The target is a winged helix DNA-binding protein from Streptomyces. The site considered here is mostly helical, mixing hydrophobic side chains with polar and charged ones, and it takes in a loop near the start of the chain. The binder is a 63-residue minibinder with two helices.

Target sequence: MPGGPTSPQLAVLALLAVEQPLDQQTIGERGGFDKSTCGYLIDRMDRAGLIHAAVDPANRRRKLVHLTPEGRSTLDETLPVTRQVEDTMTASLTQSERTELNRLLAKMLTLQGAGSAP

Starting binder sequence: SKEREKQILRAAFGYIHQKLEFLLKFLMRRRGIPEDEIERLLKKFREWSKRLYKKLMEKIEKQ

This is the structural model for those sequences.
């Protein structure tokens, strides 16, 4: 993909690196994307070869999304820079505070993906 | 290339910035901070973030 990934594309790649396959609804919930934005994003990324969306054999109405080797390579290329940016933006925090920040961020992403709150 | 490096930084920075902004807003709301104060603090965060982004981009340009 010329020019590399966008920020939303990077978010999707990061989600899939933690757990794959994911269906489109789960990606939207965990990534904070509304349904139409997520659908458009997944379609563009599939066309670009960063992910692969395939019909779920157990439920033909939904698509399961996998990270491709190209998508993995793209993510691996950006991860050192994401760590550098995070370290720079949190430079005033102690190591203990950074660990807690990362725990809170992970917790928030899980809550967004939980989706079925009353 | 410089163009590739800039695109990677743009993506990485946008990703981290959005995660941090979301967390800050979430924590401030949980503590009951008034919405007008939250927005004022987020505006300061965004201004600082923009300056840092510009600095990092300038480093790539100088390489």
């Amino acid at each position: 993909m010329p020019g590399g990934p966008t920020s939303p594309q990077l978010a999707v790649l990061a989600l899939l690196a933690v757990e794959q396959p994911l269906d489109q609804q789960t990606i939207g919930e965990r990534g904070g994307f509304d349904k139409s934005t997520c659908g458009y994003l997944i379609d563009r990324m599939d066309r670009a070869g960063l992910i692969h969306a395939a019909v779920d054999p157990a439920n033909r109405r939904r698509k399961l999304v996998h990270l491709t080797p190209e998508g993995r390579s793209t993510l691996d290329e950006t991860l050192p820079v994401t760590r550098q940016v995070e370290d720079t933006m949190t430079a005033s925090l102690t190591q203990s505070e950074r660990t807690e920040l990362n725990r809170l961020l992970a917790k928030m992403l899980t809550l967004q993906g939980a989706g079925s709150a009353p | 290339s410089k163009e590739r490096e800039k695109q990677i930084l743009r993506a990485a920075f946008g990703y981290i910035h959005q995660k941090l902004e979301f967390l800050l807003k979430f924590l401030m709301r949980r503590r009951g901070i008034p919405e007008d104060e939250i927005e004022r603090l987020l505006k300061k965060f965004r201004e600082w973030s923009k300056r840092l982004y510009k600095k990092l981009m300038e480093k790539i340009e100088k390489q």

All structures here come from computation, and every change in binding is a prediction, not a measurement. Each candidate is made from the best design so far and compared with it. Replacements always refer to the binder.

## Candidate 1

What does A12L, a larger hydrophobic side chain in the first helix, do to the starting design?

It is predicted to impair binding. Neither version can be placed reliably on the target, so contacts offer no explanation. Ala12 stays.

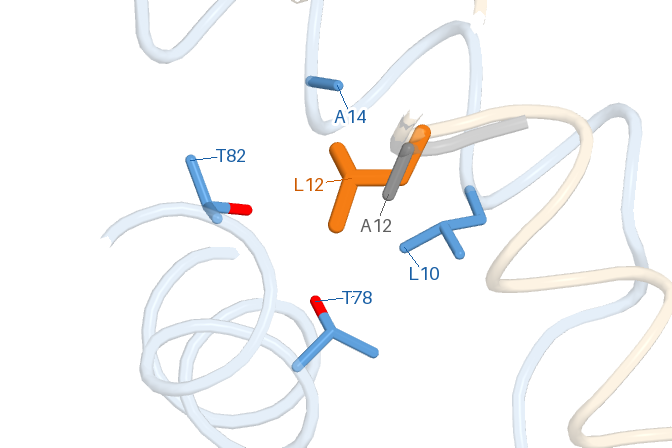
A12L near target Leu10, Ala14, Thr78 and Thr82, with the old binder overlaid on the new pose, the old side chain gray, the new one orange and target residues blue. These views use one predicted model apiece and draw its polar contacts as dashes; the text counts only contacts that most of the models share.

## Candidate 2

How does F13H, at the next position along, fare?

It outperforms the start in silico. The binder now takes up a credible position, with His13 against target Val85. Histidine keeps a flat ring but is smaller and more polar than phenylalanine, which may suit this spot, though there is no reliable earlier pose to compare. His13 is carried forward.

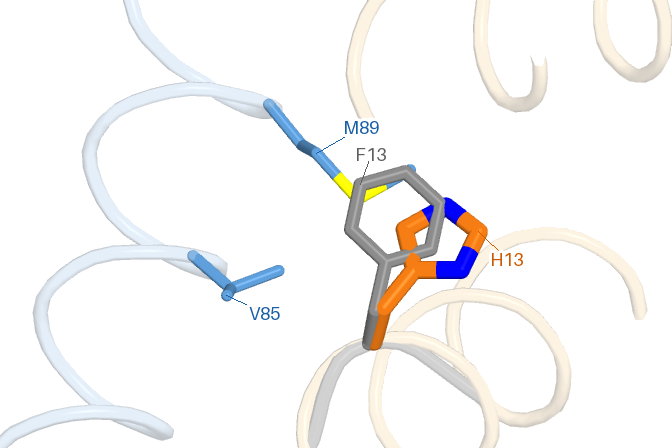
F13H with target Val85 and Met89.

## Candidate 3

What follows from R4K and Q7R in the first helix, with L52I in the second?

Predicted affinity increases, and all three are kept. Lys4 preserves the salt bridge to target Glu77 and adds contact with target Gly3. Arg7 still meets Gly3 but gives up the glutamine's contact with target Gly4 and its hydrogen bond to the backbone of target Pro5. Ile52 retains target Thr88, while both it and binder Ile16 lose target Met89. These mostly lost contacts do not explain the gain.

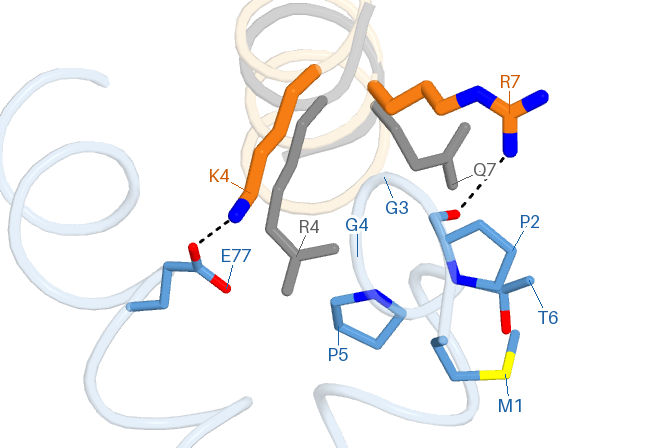
Q7R and R4K beside target Met1 through Thr6 and Glu77.

## Candidate 4

Is the binder better or poorer with L9I and L27A, both in the first helix?

It is a poorer predicted binder, and the pair is dropped. Ile9 meets target Val81 as leucine does, and position 27 has no lasting target contact either way. Binder His13 loses target Val85, although binder Leu56 gains it and binder Ile16 reaches target Met89. Isoleucine branches close to the backbone and may suit the helix less, but either replacement could be responsible.

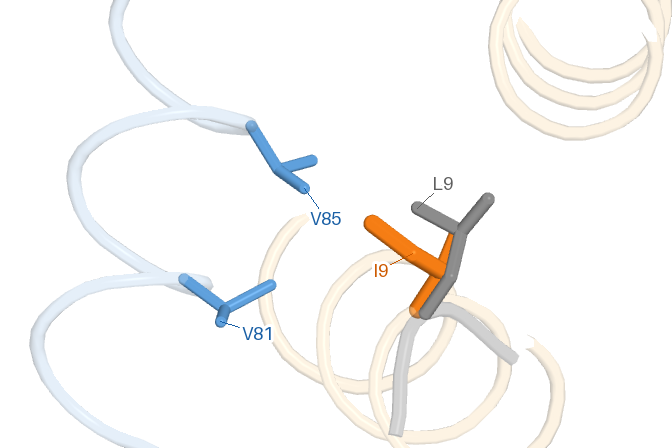
L9I with target Val81 and Val85.

## Candidate 5

What about L9M and L27F at the same positions?

This candidate underperforms in silico. Met9 keeps target Val81, Phe27 reaches target Met108, and binder Ile52 regains target Met89. Added hydrophobic contact evidently does not guarantee a gain, and the cause of the decline is unclear. Both leucines remain.

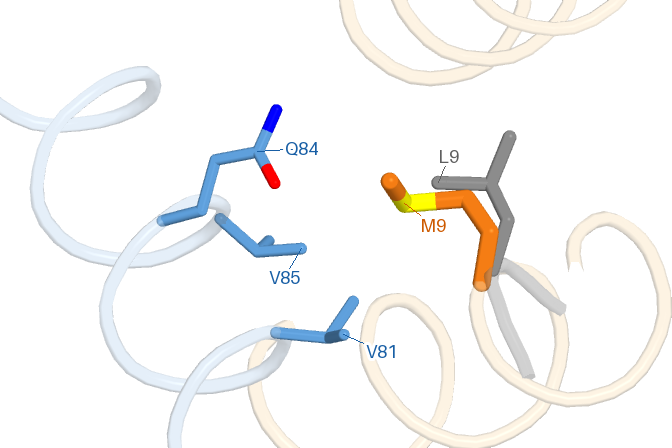
L9M with target Val81, Gln84 and Val85.

## Candidate 6

Does K19R, exchanging one positive side chain for another in the first helix, matter?

Yes, it is predicted to improve binding and is retained. Both residues lie against target Leu105, and binder Ile52 picks up target Met89. Arginine's longer reach and broad, flat tip may settle better here, although its own contact partner is unchanged.

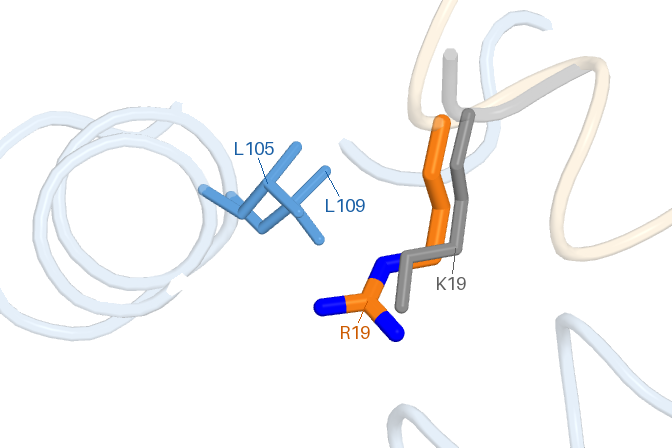
K19R with target Leu105 and Leu109.

## Candidate 7

What happens when I16V trims a side chain in the middle of the first helix?

Predicted affinity is about the same. Valine touches target Thr82, Val85 and Glu86, just as isoleucine does, so the extra carbon seems dispensable. The best design so far keeps Ile16.

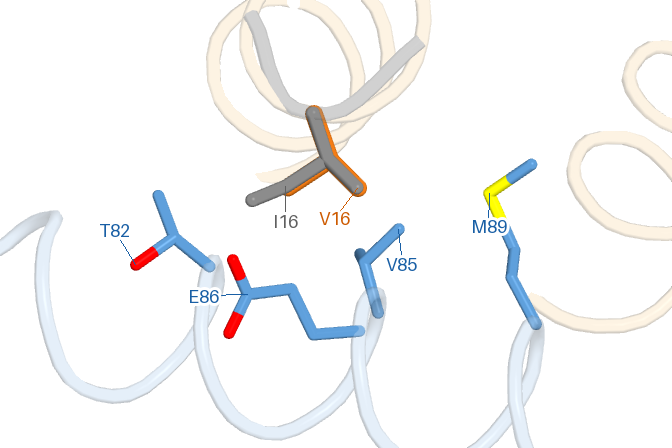
I16V with target Thr82, Val85, Glu86 and Met89.

## Candidate 8

How does H13V, putting a small branched side chain in place of a ring, compare?

It is expected to be a weaker binder, so His13 stays. Val13 still meets target Val85, but binder Leu9 loses target Val81 and binder Tyr15 loses target Thr82. Binder Arg7 gains a hydrogen bond to the backbone of target Gly3, and binder Ile16 gains target Met89, apparently without compensating. Histidine may seat the helix better than either hydrophobic alternative.

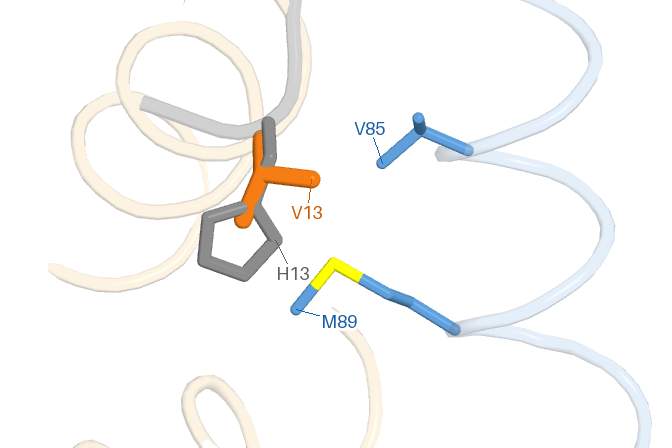
H13V with target Val85 and Met89.

## Candidate 9

What is the effect of F22N in the first helix together with I38V in the second?

The pair is predicted to improve binding, and both are adopted. Phe22 rests on target Met108, whereas Asn22 only grazes it, and position 38 stays off the target. The contacts do not account for the gain, but they suggest that a large hydrophobic residue is unnecessary at position 22.

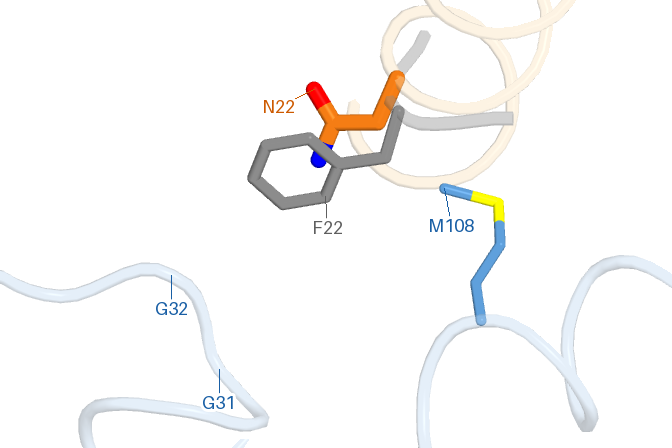
F22N with target Gly31, Gly32 and Met108.

## Candidate 10

Where do L20I in the first helix and K59L in the second leave the design?

Predicted affinity decreases, and neither is kept. Leu20 spans target Met89 and Leu101, while Ile20 reaches only Met89. Position 59 has no stable target contact in either form. Shorter reach at position 20 is a plausible cause, though K59L may contribute.

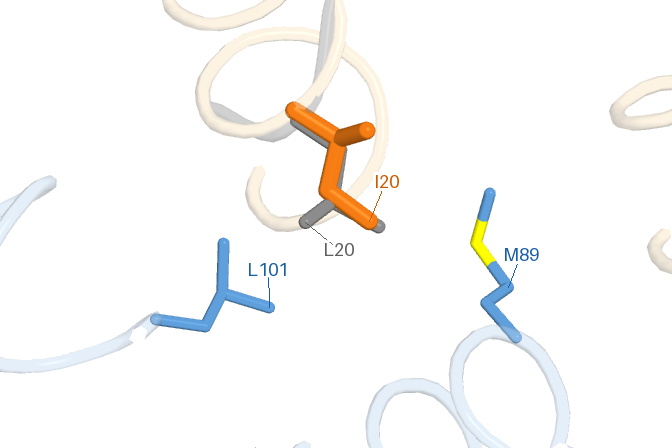
L20I with target Met89 and Leu101.

## Candidate 11

What does L23Q, a polar side chain further along the first helix, bring?

It makes a poorer predicted binder. Leu23 nestles among target Leu101, Leu104, Leu105 and Met108. Glutamine loses Leu104 and Met108, and binder Leu20 loses Leu101. Binder Arg19 gains a salt bridge to target Glu86 and binder Leu27 reaches Leu104, yet an amide probably fits this oily patch poorly. Leu23 is retained.

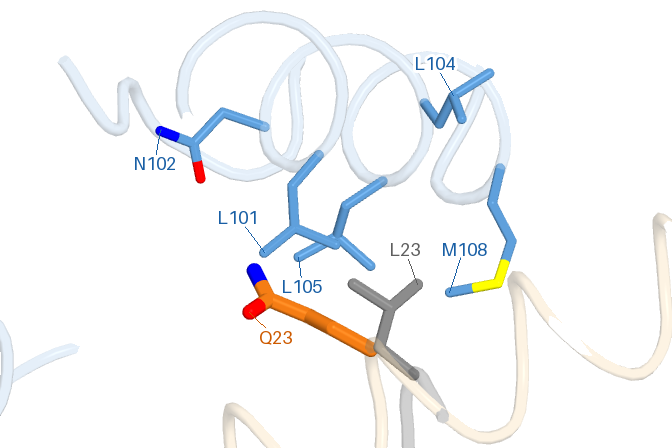
L23Q with target Leu101, Asn102, Leu104, Leu105 and Met108.

## Candidate 12

How do I16V and L20F fare alongside K54E in the second helix?

The result is expected to be a stronger binder and becomes the best design so far. Phe20 keeps target Met89 and Leu101 and extends to Thr90 and Leu105, while binder Arg19 forms a salt bridge with target Glu86. Val16 preserves isoleucine's contacts, and position 54 stays clear of the target. Since I16V alone is neutral, the ring filling more hydrophobic space is an appealing explanation, but its effect cannot be separated from that of K54E.

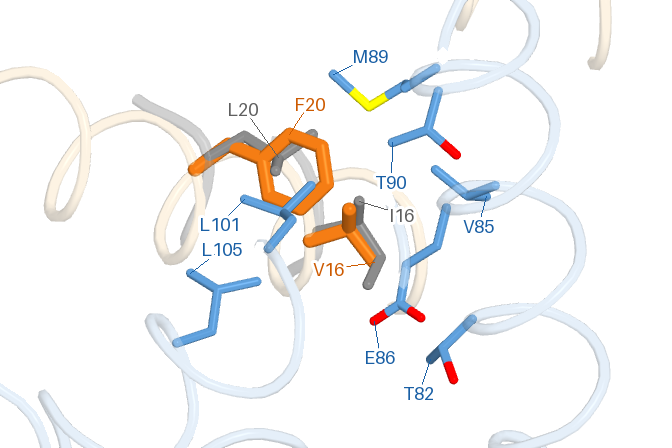
I16V and L20F with target Thr82, Val85, Glu86, Met89, Thr90, Leu101 and Leu105.

## Candidate 13

What comes of exchanging aromatic residues in the second helix through F45I and W48I?

The combination is predicted to impair binding and is discarded. Binder Phe45 and Trp48 both touch target Met89, and neither isoleucine maintains a target contact. Methionine's flexible, sulfur-containing chain sits well against aromatic rings, and the shorter side chains probably cannot reach it.

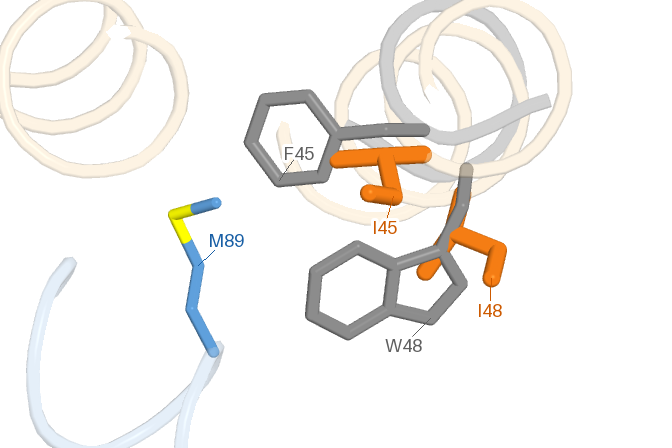
F45I and W48I with target Met89.

## Candidate 14

What if V16R puts a long, positive side chain in the middle of the first helix?

Predicted affinity decreases sharply. Arg16 keeps valine's contacts with target Thr82, Val85 and Glu86, adding a hydrogen bond to the Thr82 backbone and a salt bridge to Glu86. However, binder Arg19 loses its own bridge to Glu86, and binder Phe45 loses target Met89. The new bridge thus only replaces an old one, and burying a bulky charged group is probably costly. Val16 stays.

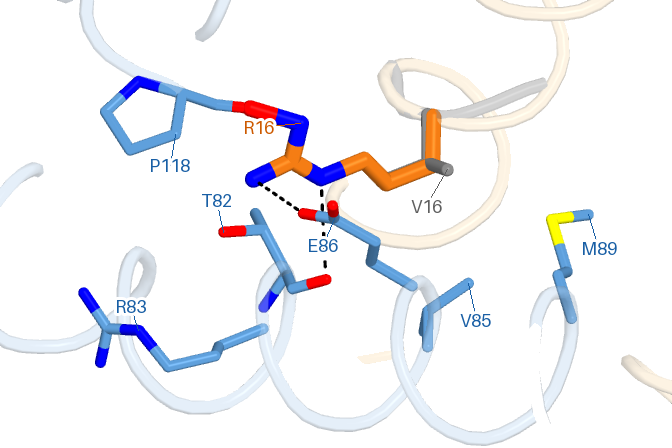
V16R with target Thr82, Arg83, Val85, Glu86, Met89 and Pro118.

## Candidate 15

How does the design respond to A11K and N22T, both in the first helix?

It underperforms by a wide margin in silico, and both are rejected. Ala11 fits against target Pro5 and Thr6, whereas lysine merely brushes Pro5. Binder Arg7 loses target Gly3, and binder Phe45 loses target Met89, though Thr22 gains target Met108 and binder Phe20 gains target Glu86. Lysine may be too long to fit beside the loop, but it is not tested alone.

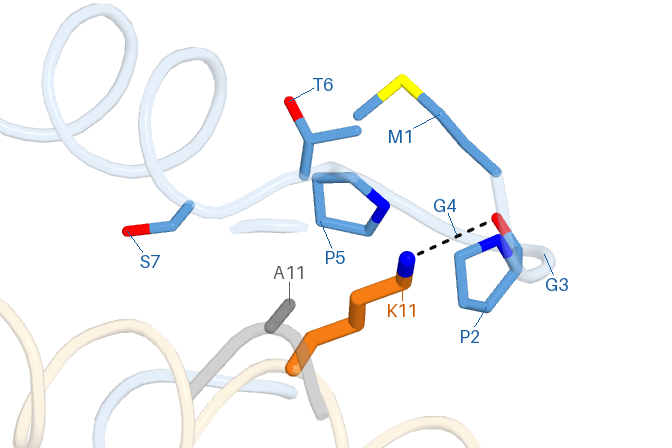
A11K beside target Met1 through Ser7.

## Candidate 16

What about swapping aromatic residues in both helices, with F20Y and W48F?

This is a better predicted binder, and both replacements go forward. Tyr20 keeps target Met89, Thr90, Leu101 and Leu105, Phe48 keeps Met89, and binder Leu56 gains target Gln84. The rings preserve the hydrophobic contacts, and their altered shapes may refine the fit. No hydrogen bond from the tyrosine to the target appears, and neither replacement can take sole credit.

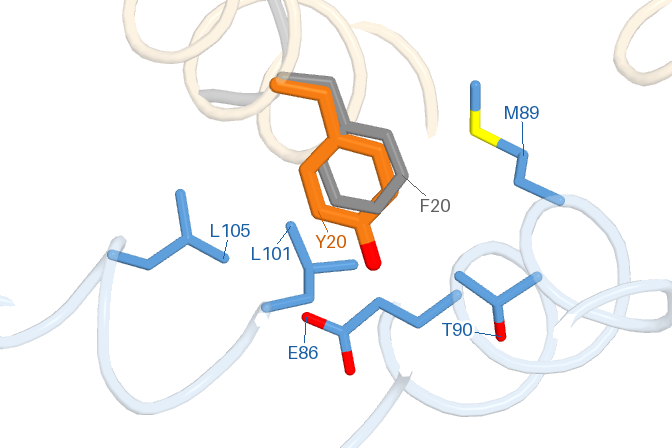
F20Y with target Glu86, Met89, Thr90, Leu101 and Leu105.

## Candidate 17

What follows from Y15N in the first helix and L56P in the second?

The candidate is expected to be a much weaker binder and is set aside. Tyr15 covers target Leu10, Ala11 and Ala14; asparagine keeps only Leu10 and adds a backbone hydrogen bond to target Ser7. Pro56 loses leucine's contacts with target Gln84 and Val85. Binder Val16 gains target Met89, but binder Ile8, Leu9 and Arg19 lose target Glu77, Val81 and Leu105, respectively. Both the missing ring and proline's tendency to disrupt helices could contribute.

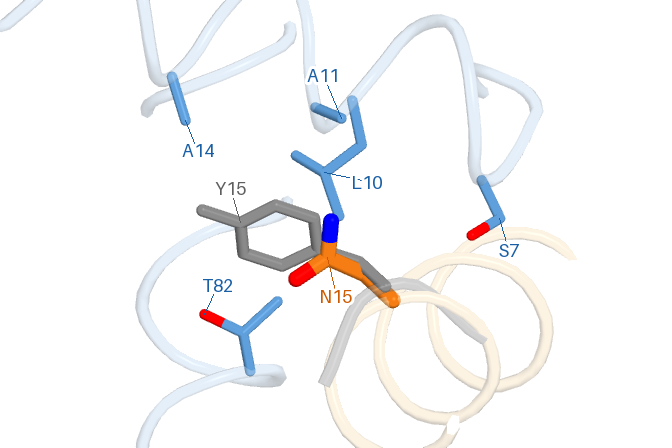
Y15N with target Ser7, Leu10, Ala11, Ala14 and Thr82.

## Candidate 18

How do A11G, L27F and F48V, spread over both helices, perform together?

They are predicted to impair binding severely, and none is kept. Gly11 only skims the target loop that alanine fits against, and Val48 loses target Met89. Phe27 reaches target Met108, and backbone hydrogen bonds to target Ser7 appear, but binder Arg19, Tyr20 and Leu23 lose target Leu105, Leu101 and Leu104, respectively. Glycine's flexibility and the loss of the ring at position 48 may both loosen the interface.

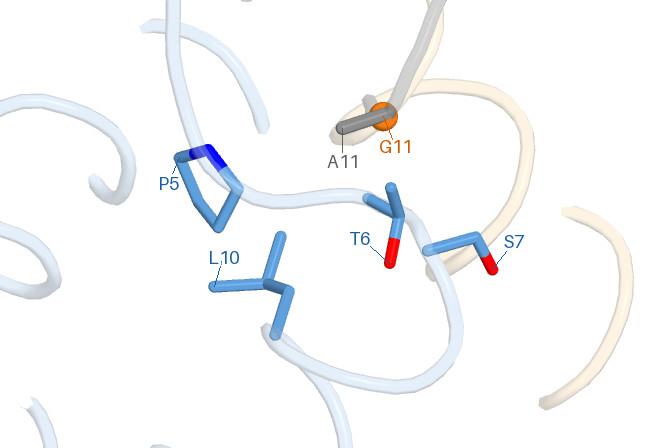
A11G with target Pro5, Thr6, Ser7 and Leu10.

## Candidate 19

What does Y20D, a short acidic side chain in the first helix, do?

Predicted affinity decreases greatly, so Tyr20 stays. Aspartate hardly reaches target Met89 and loses Thr90, Leu101 and Leu105. Binder Arg19 also loses Leu105, and binder Leu23 loses target Leu104 and Met108, despite new contacts from binder Leu27 and Leu56. Aspartate probably leaves the hydrophobic space unfilled while bringing a charge into it.

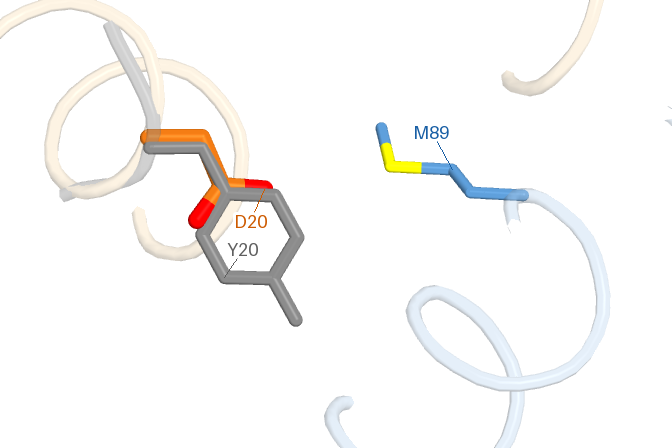
Y20D with target Met89, the old binder overlaid on the new pose.

## The resulting design

Candidate 16 is the best overall. It is a far better predicted binder than the start, and its interface is modelled with confidence. It carries R4K, Q7R, F13H, I16V, K19R, L20Y, F22N, I38V, W48F, L52I and K54E.

Final binder sequence: SKEKEKRILRAAHGYVHQRYENLLKFLMRRRGIPEDEVERLLKKFREFSKRIYEKLMEKIEKQ

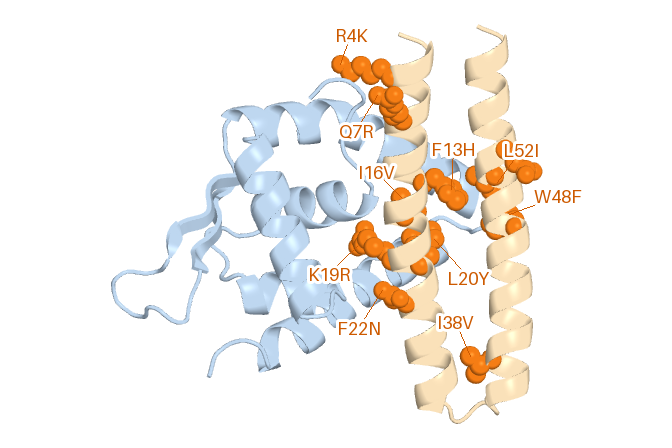
The final complex, with the target pale blue, the binder pale orange and side chains that differ from the start as orange spheres.

## What this target wants

The predictions favor a hydrophobic center on the binder's first helix: an aromatic ring at position 20 among target Met89, Thr90, Leu101 and Leu105, and leucine at 23 against target Leu104, Leu105 and Met108. Position 16 suits compact valine or isoleucine, and 13 suits histidine, both beside target Val85. Arginine is favored at 19, where it can touch target Leu105 and pair with Glu86.

Evidence from combined replacements is less certain. It favors Ala11 against the target's loop, Tyr15 over target Leu10, Ala11 and Ala14, and Leu9 at target Val81. On the second helix, it favors rings at 45 and 48 beside target Met89, and Leu56 near target Gln84 and Val85. Binder Lys4 maintains a salt bridge to target Glu77.

The predictions argue against aspartate at 20, glutamine at 23 and arginine at 16, and more tentatively against lysine or glycine at 11 and proline at 56. They favor preserving the hydrophobic fit over adding a salt bridge or hydrogen bond at its expense.